Q: How does a small helical protein hold on to a surface where exposed hydrophobic side chains lie among both acidic and basic ones? The target is an HTH hxlR-type domain-containing protein, and its partner is an 80-residue minibinder.

Target sequence: MDRGNAFDPDCPTRVVLDRIGDKWTVLVIGALEDGPLRFTEVRTRIGGVAPKVLTQTLRAMERDGLLTRTVHAQVPPRVDYELTALGTSLTAPIAMLTDWAESHLTQILASREGYDAALDAR

Starting binder sequence: SDEEFLKRFSKVFEFLKGDPQMAFYIAYRHAKKLMKAGREELAEKLFELFEKYFGGASPKILKAFKELKEKVKKYFKENQ

Backbone model:
């Protein structure tokens, strides 16, 4: 824990924090939470995403060690994506952040309304 | 209370109406927690609330929703 520094743009902690902020990474983690899926199954589970966007997301997650891509020797070849233990460990931090946002939405929206009203009165 | 919970998620889903995938992820996560806690009736109401806001969404979203709704119900039965 004390090996990373989130204020250093090159540190591994910064990379993980950037992933938590990425919508598609969050959705892929949710899709793979219950076991391995093929590419088309991930797309379906998410409710649709451009293939290029999903490919880029899966590649980044694989590079960061959050999931593995396994090619099974069959005809035709089956390719599965599965969360690693590291990828699975992000489920709890993501849930805490989304819980925080959900719990404070009314306060955030009231603040936005007040700010926007002040701008309109200028 | 259950009514306050559903009102909160009405606001959440209204805010997320332009992002049905994220809204679906949130609905799924909370329904799973409710089912695990034995609150199946509230979990069903949460799913109904999601359908109210996103039932006009693309067929892909509706298909994903139906599949995960069934998965959540199976998870609850297996962990009883």
């Amino acid at each position: 824990m004390d090996r990373g520094n989130a204020f250093d743009p090159d540190c591994p902690t910064r990379v993980v924090l950037d992933r938590i902020g990425d919508k598609w990474t969050v959705l892929v983690i949710g899709a793979l939470e219950d076991g391995p899926l093929r590419f088309t199954e991930v797309r379906t589970r998410i409710g649709g995403v451009a293939p290029k966007v999903l490919t880029q997301t899966l590649r980044a997650m694989e590079r960061d060690g959050l999931l593995t891509r396994t090619v099974h020797a069959q005809v035709p070849p089956r390719v599965d994506y599965e969360l690693t233990a590291l990828g699975t460990s992000l489920t709890a931090p993501i849930a805490m952040l989304t819980d925080w946002a959900e719990s404070h939405l009314t306060q955030i929206l009231a603040s936005r309304e007040g700010y926007d009203a002040a701008l309109d009165a200028r | 209370s259950d009514e306050e919970f559903l009102k909160r998620f009405s606001k959440v889903f209204e805010f997320l109406k332009g992002d049905p995938q994220m809204a679906f992820y949130i609905a799924y996560r909370h329904a799973k927690k409710l089912m695990k806690a034995g609150r199946e009736e509230l979990a069903e109401k949460l799913f109904e609330l999601f359908e109210k806001y996103f039932g006009g969404a693309s067929p892909k979203i509706l298909k994903a929703f139906k599949e995960l709704k069934e998965k959540v119900k199976k998870y609850f039965k297996e962990n009883q």

A: It has to cover the nonpolar surface while giving the polar groups around it suitable partners. Every structure and binding change described here is a computed prediction, not an observation. Each step makes one or more substitutions in the parent, the best design so far.

Q: What does Q21H do, in the binder's second helix?

A: Predicted affinity decreases, so the starting design remains the parent. Gln21 rests against the target's Ile46 and hydrogen-bonds to the backbone of Gly48. The histidine variant cannot be placed reliably on the target. A rigid ring may be unable to reach that backbone as the flexible amide does.

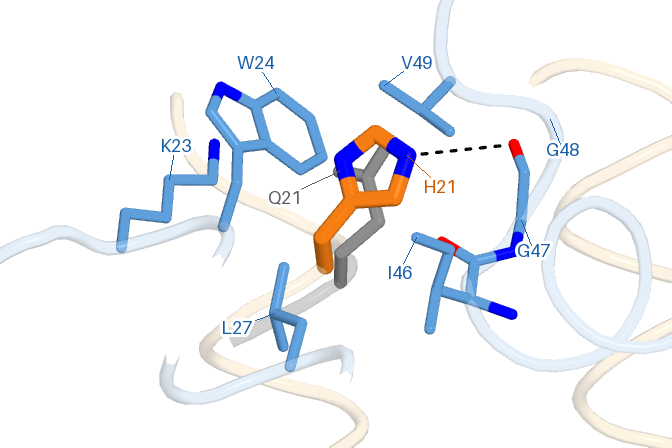
Q21H, with the old side chain gray, the new one orange, and target residues including Trp24, Ile46 and Gly48 blue. Each close-up shows one of several predicted models, with close polar atoms joined by dashes; a bond that most other predictions lack is treated as absent in the text.

Q: What about A31I+K71E, in helices 2 and 4?

A: Predicted affinity is about the same, and neither is kept. Position 31 has no consistent target contact as alanine or isoleucine. Lys71 forms a salt bridge with the target's Asp34 but sits near its Arg45, whereas Glu71 faces Asp34 with a like charge, perhaps trading one repulsion for another. Elsewhere, binder Lys60 gains contact with target Gly48, while binder Asp19 loses its packing against Lys23 and binder Lys32 its bridge to Glu33.

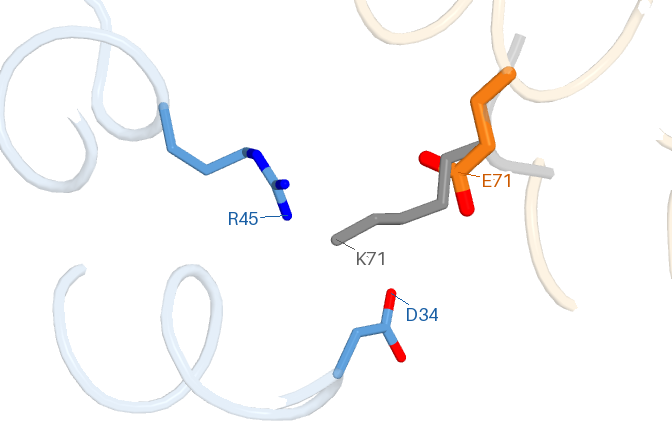
K71E beside the target's Asp34 and Arg45.

Q: And Y25F+K71E?

A: Again the modelled interaction hardly changes, and the parent stays. Glu71 lies near target Asp34, with the same losses at binder Asp19 and Lys32. Tyr25 covers the target's Val26, Leu27 and Gly30, and phenylalanine retains Val26 and Leu27. This suggests that the ring matters more than the hydroxyl on this nonpolar patch, though Y25F is not tested alone.

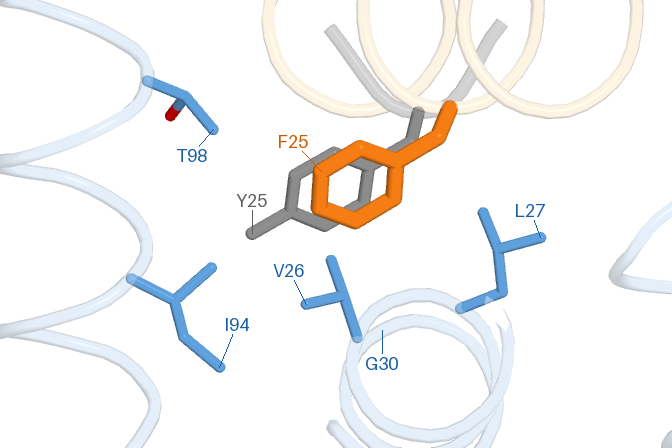
Y25F with target residues including Val26, Leu27 and Gly30.

Q: How does R29H fare, one turn along helix 2?

A: It is a poorer predicted binder and is dropped. Arg29 contacts the target's Ala95, hydrogen-bonds to Thr98 and forms salt bridges with Asp99 and Glu102. The variant has no dependable bound structure, but histidine, shorter and mostly neutral, probably cannot span that acidic patch.

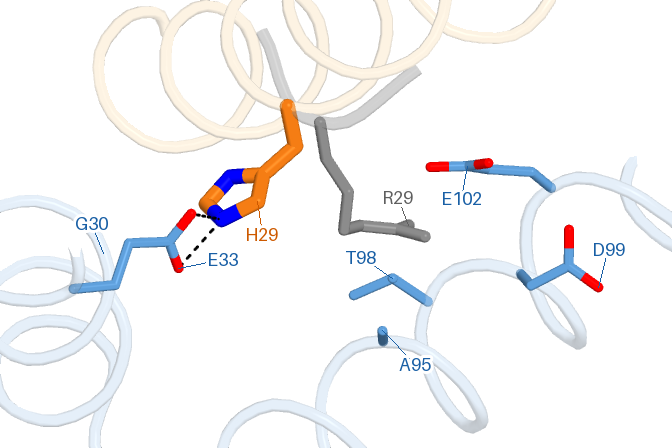
R29H among target residues including Ala95, Thr98, Asp99 and Glu102.

Q: What happens with K60E, in helix 4?

A: Predicted affinity increases, and this becomes the parent. Lys60 holds a positive charge near the target's Arg43. Glu60 removes that pairing and settles against the target's loop at Gly47 and Gly48, although binder Lys71 loses its packing against Asp34. Relief of repulsion and a closer fit to the loop are both plausible causes.

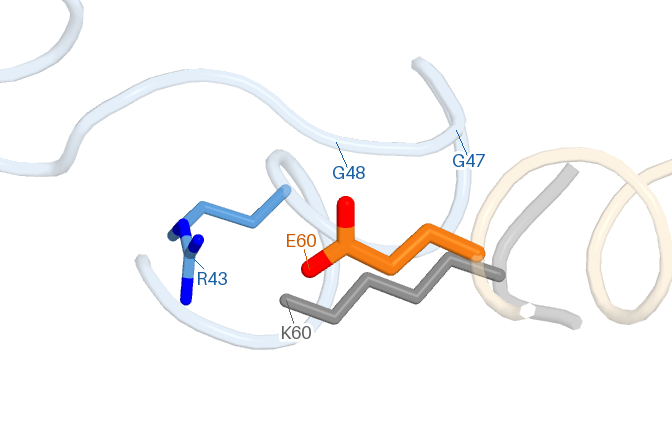
K60E near the target's Arg43, Gly47 and Gly48.

Q: What is the effect of H30E, in helix 2?

A: It is expected to reduce affinity, so His30 stays. The histidine lies against the target's Glu102 and hydrogen-bonds to it. With glutamate, the binder's placement becomes uncertain. A likely reason is that a carboxylate cannot donate that bond and would repel the acidic patch.

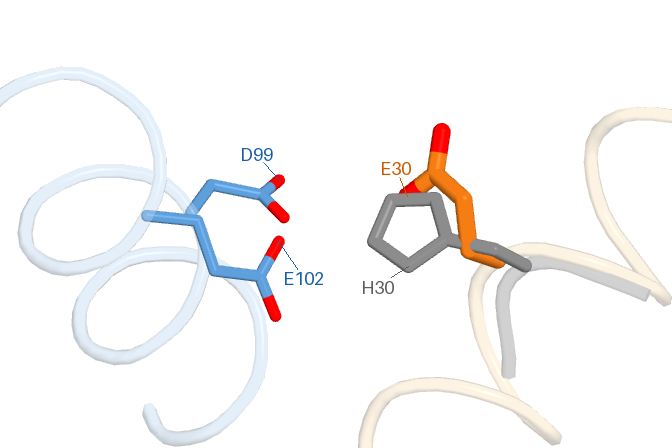
H30E alongside the target's Asp99 and Glu102.

Q: And K32R, in the same helix?

A: The modelled interaction gets weaker, and Lys32 is retained. Both lysine and arginine form salt bridges with the target's Glu33 and Asp34, so the contacts do not explain the difference. Preserving a charge does not guarantee an equivalent side chain.

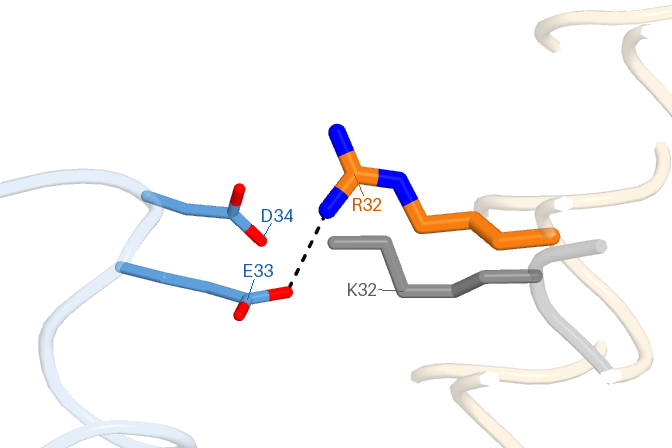
K32R with the target's Glu33 and Asp34.

Q: What does I61F do, in helix 4?

A: Predicted affinity stays level, and the parent is unchanged. Either side chain lies against the target's Gly47. The larger ring finds no new partner, and neighbouring Glu60 loses contact with target Gly48, so extra hydrophobic bulk seems to offer little here.

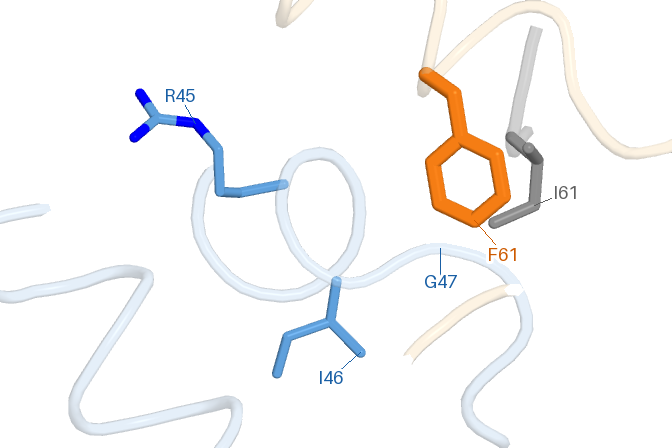
I61F beside the target's Arg45, Ile46 and Gly47.

Q: How about Y28R, in helix 2?

A: This is a better predicted binder, and the parent now carries K60E+Y28R. Tyr28 hydrogen-bonds to the target's Asp34 and Arg45. Arg28 instead forms salt bridges with Glu33 and Asp34 and a hydrogen bond to the backbone of Gly30. These attractions apparently outweigh the cost of a positive charge close to target Arg45.

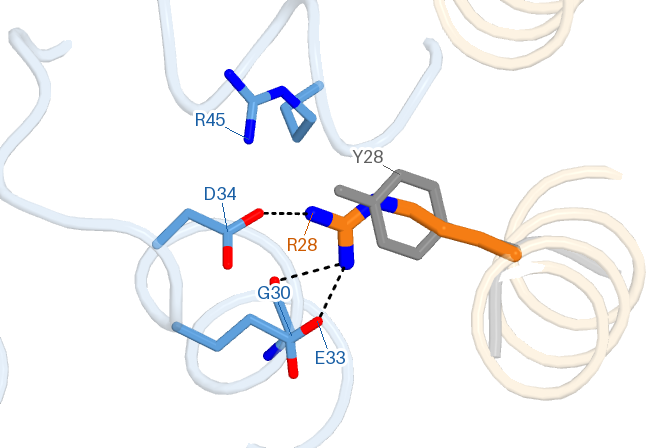
Y28R among the target's Gly30, Glu33, Asp34 and Arg45.

Q: What follows from D19Y, in the loop before helix 2?

A: Predicted affinity decreases sharply, so Asp19 stays. The aspartate forms a salt bridge with the target's Lys23, and no trustworthy bound arrangement emerges with tyrosine. Losing the charge pair may be responsible, as may fitting a bulky ring into the loop.

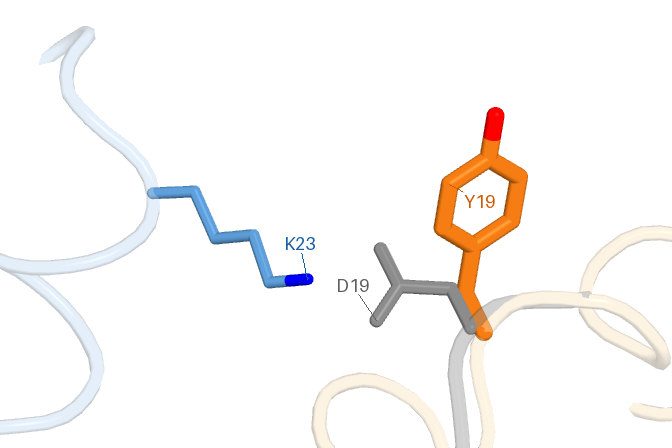
D19Y near the target's Lys23, with the variant overlaid on the parent's pose.

Q: And I26T, within helix 2?

A: The modelled interaction is about as strong as before, and the substitution is not adopted. In this parent, Ile26 sits against the target's Thr98, while the smaller, more polar threonine only grazes Glu102. That packing seems to contribute little.

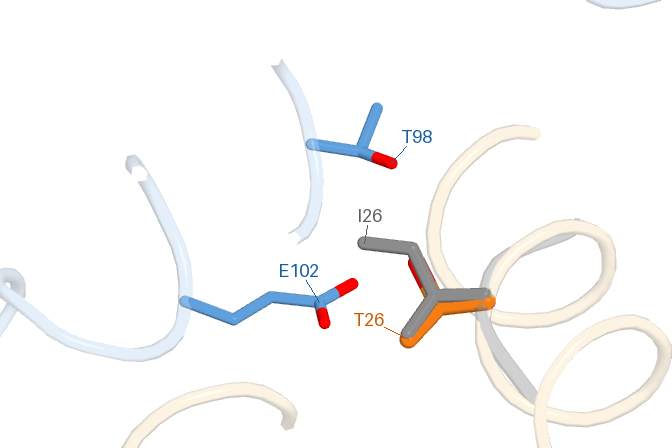
I26T with the target's Thr98 and Glu102.

Q: What does R29H do in the current parent?

A: It gives a far poorer predicted binder and is rejected again. Arg29 contacts the target's Thr98 and bridges to Asp99 and Glu102, whereas His29 only brushes Ala95 and Asp99. Binder Met22 also loses contact with target Leu27, though binder Arg28 gains packing against Glu33. Both results at position 29 point to a need for reach and positive charge.

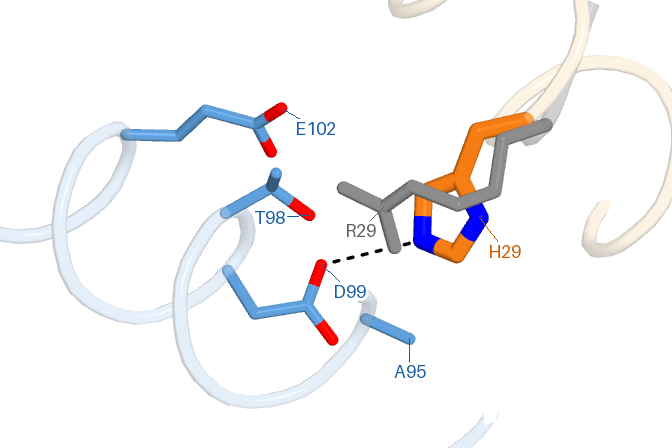
R29H beside the target's Ala95, Thr98, Asp99 and Glu102.

Q: What about H30N, next door?

A: Predicted affinity is essentially unchanged, and the parent stands. Asn30 keeps the hydrogen bond to the target's Glu102 without the ring's packing, and binder Tyr25 loses contact with target Gly30. Taken with H30E, this suggests that the position needs a hydrogen-bond donor without negative charge more than it needs a ring.

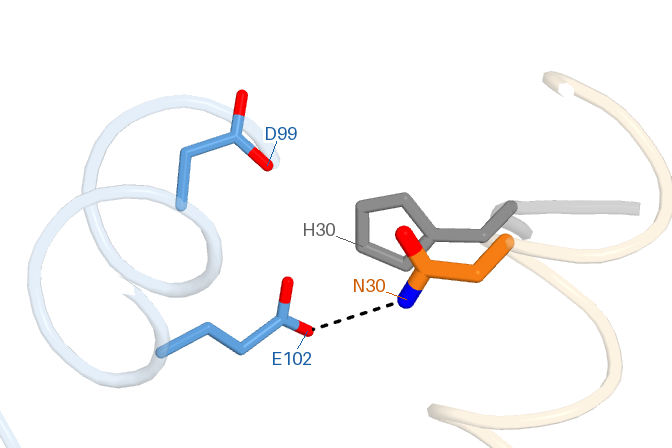
H30N near the target's Asp99 and Glu102.

Q: How does F24I+K63E fare, in helices 2 and 4?

A: The pair is expected to enhance affinity greatly, and both join the parent. Their own contacts change little: position 24 still skims the target's Arg45, and position 63 still rests on Thr44. The differences lie around them. Binder Glu67 gains a salt bridge to target Arg45. Binder Arg28 moves its backbone hydrogen bond from target Gly30 to Arg45, and the two arginines' charges are no longer close. Binder Ile26 also gains contact with Glu102.

A smaller residue at 24 may allow this rearrangement, or removing Lys63 may make helix 4 more welcoming to Arg45. Neither substitution can be credited alone.

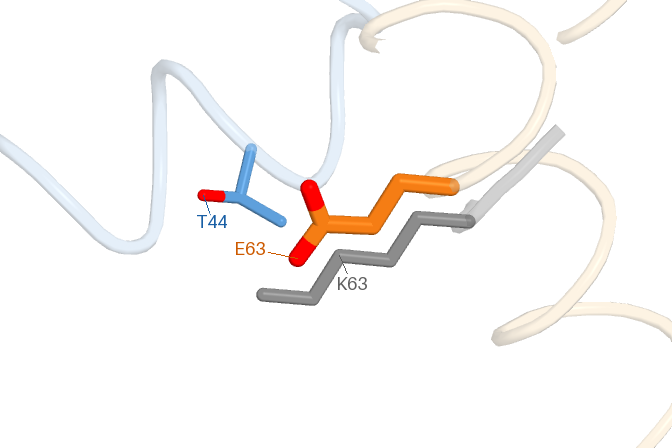
K63E next to the target's Thr44.

Q: What happens with A64Q, in helix 4?

A: Predicted affinity decreases, and Ala64 stays. Alanine makes only glancing contact with the target's Thr44, Arg45 and Gly47. Glutamine presses against Thr44 and Arg45 and hydrogen-bonds to the Thr44 backbone. However, binder Arg28 is again near the charge of Arg45, and the binder loses Ile26's contact with Thr98, Arg29's with Ala95 and Lys32's bridge to Asp34. The longer side chain may gain local contacts at the expense of the wider fit.

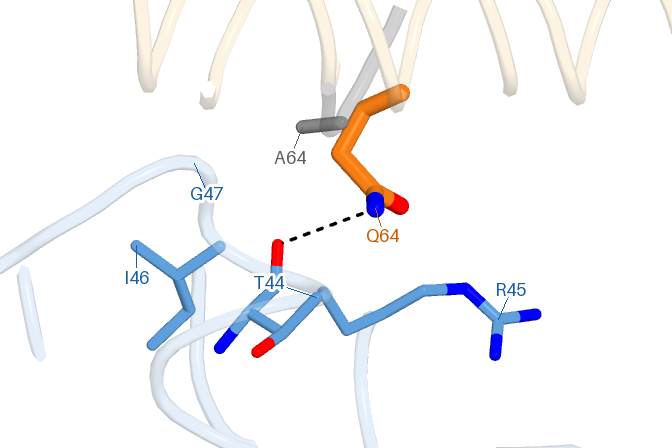
A64Q with the target's Thr44, Arg45, Ile46 and Gly47.

Q: And I61H, in the same helix?

A: The modelled interaction gets weaker, so Ile61 is kept. Histidine preserves contact with the target's Gly47 and adds a hydrogen bond to its backbone, so contacts alone do not account for the loss. Since phenylalanine is tolerated, polarity is a likelier cause than size: the bond may not repay stripping water from the ring.

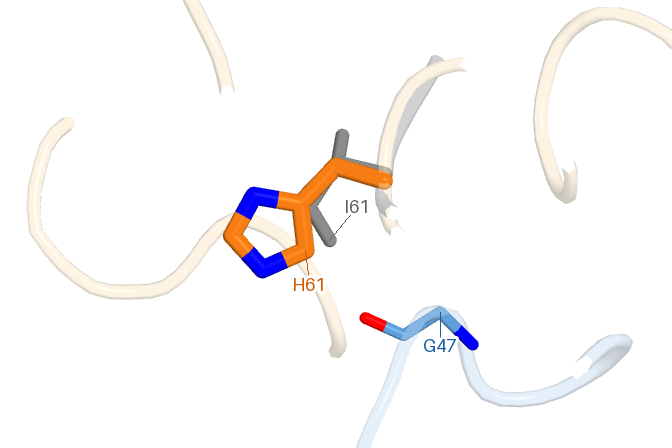
I61H beside the target's Gly47.

Q: What does H30N do in this parent?

A: Once more there is no clear change in predicted affinity, and His30 remains. Asparagine gives up the packing against target Glu102 but holds the hydrogen bond, supporting the earlier reading.

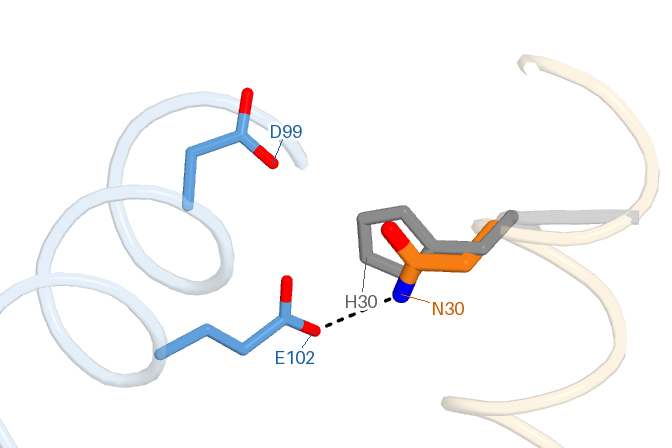
H30N with the target's Asp99 and Glu102.

Q: How about E63Q, in helix 4?

A: It is a comparable predicted binder, and the parent keeps Glu63. Glutamate rests against the target's Thr44, while glutamine meets it only lightly. A negative charge here therefore seems unnecessary. The gain from F24I+K63E may owe more to losing the lysine, to Ile24, or to both.

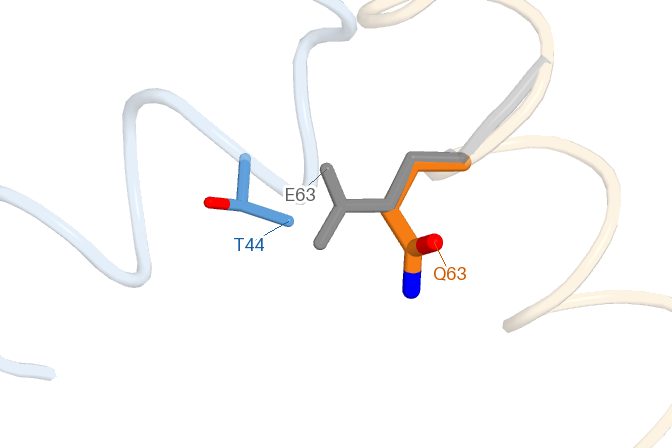
E63Q near the target's Thr44.

Q: Which design is best overall?

A: The one carrying F24I+Y28R+K60E+K63E. It is a far better predicted binder than the start, and its interface is modelled with confidence.

Its sequence is: SDEEFLKRFSKVFEFLKGDPQMAIYIARRHAKKLMKAGREELAEKLFELFEKYFGGASPEILEAFKELKEKVKKYFKENQ

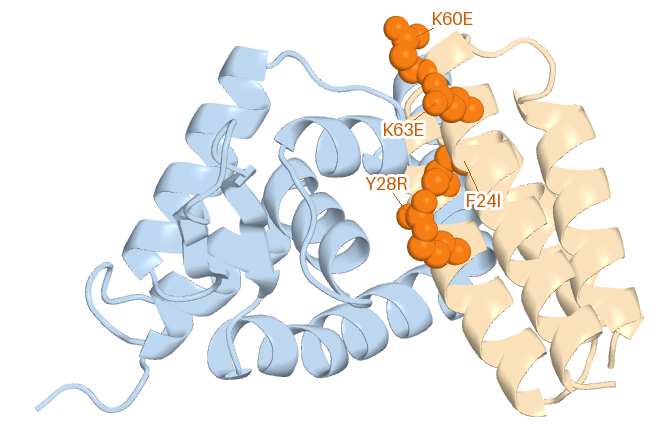
The whole final complex, with the target pale blue, the binder pale orange and side chains that differ from the start as orange spheres.

Q: What does this target want from a binder?

A: The predictions favor a nonpolar centre bordered by well-matched charges. Binder Met22 and an aromatic ring at 25 cover the patch around target Leu27. From helix 1, Val12 and Phe15 meet the region of target Leu105 and Leu109, though no step varies them.

Facing the target's acids, the predictions favor arginine at 29 for Asp99 and Glu102, a neutral hydrogen-bond donor at 30, and lysine at 32 for Glu33 and Asp34. Arginine is also preferred to tyrosine at 28, although in the final model its partner is target Arg45, through packing and a backbone hydrogen bond.

Facing the target's basic residues and glycine loop, they favor aspartate at 19 for Lys23, glutamine at 21 for the Gly48 backbone, glutamate at 60, a hydrophobic residue at 61 and a small one at 64. Ile24 together with glutamate or glutamine at 63 also does well, and Glu67 pairs with target Arg45 in the final model.

They argue against histidine at 21, 29 or 61, tyrosine at 19, glutamate at 30, arginine at 32, lysine at 60 and glutamine at 64. As positions 61 and 64 suggest, an added hydrogen bond is not enough unless the side chain also suits its surroundings.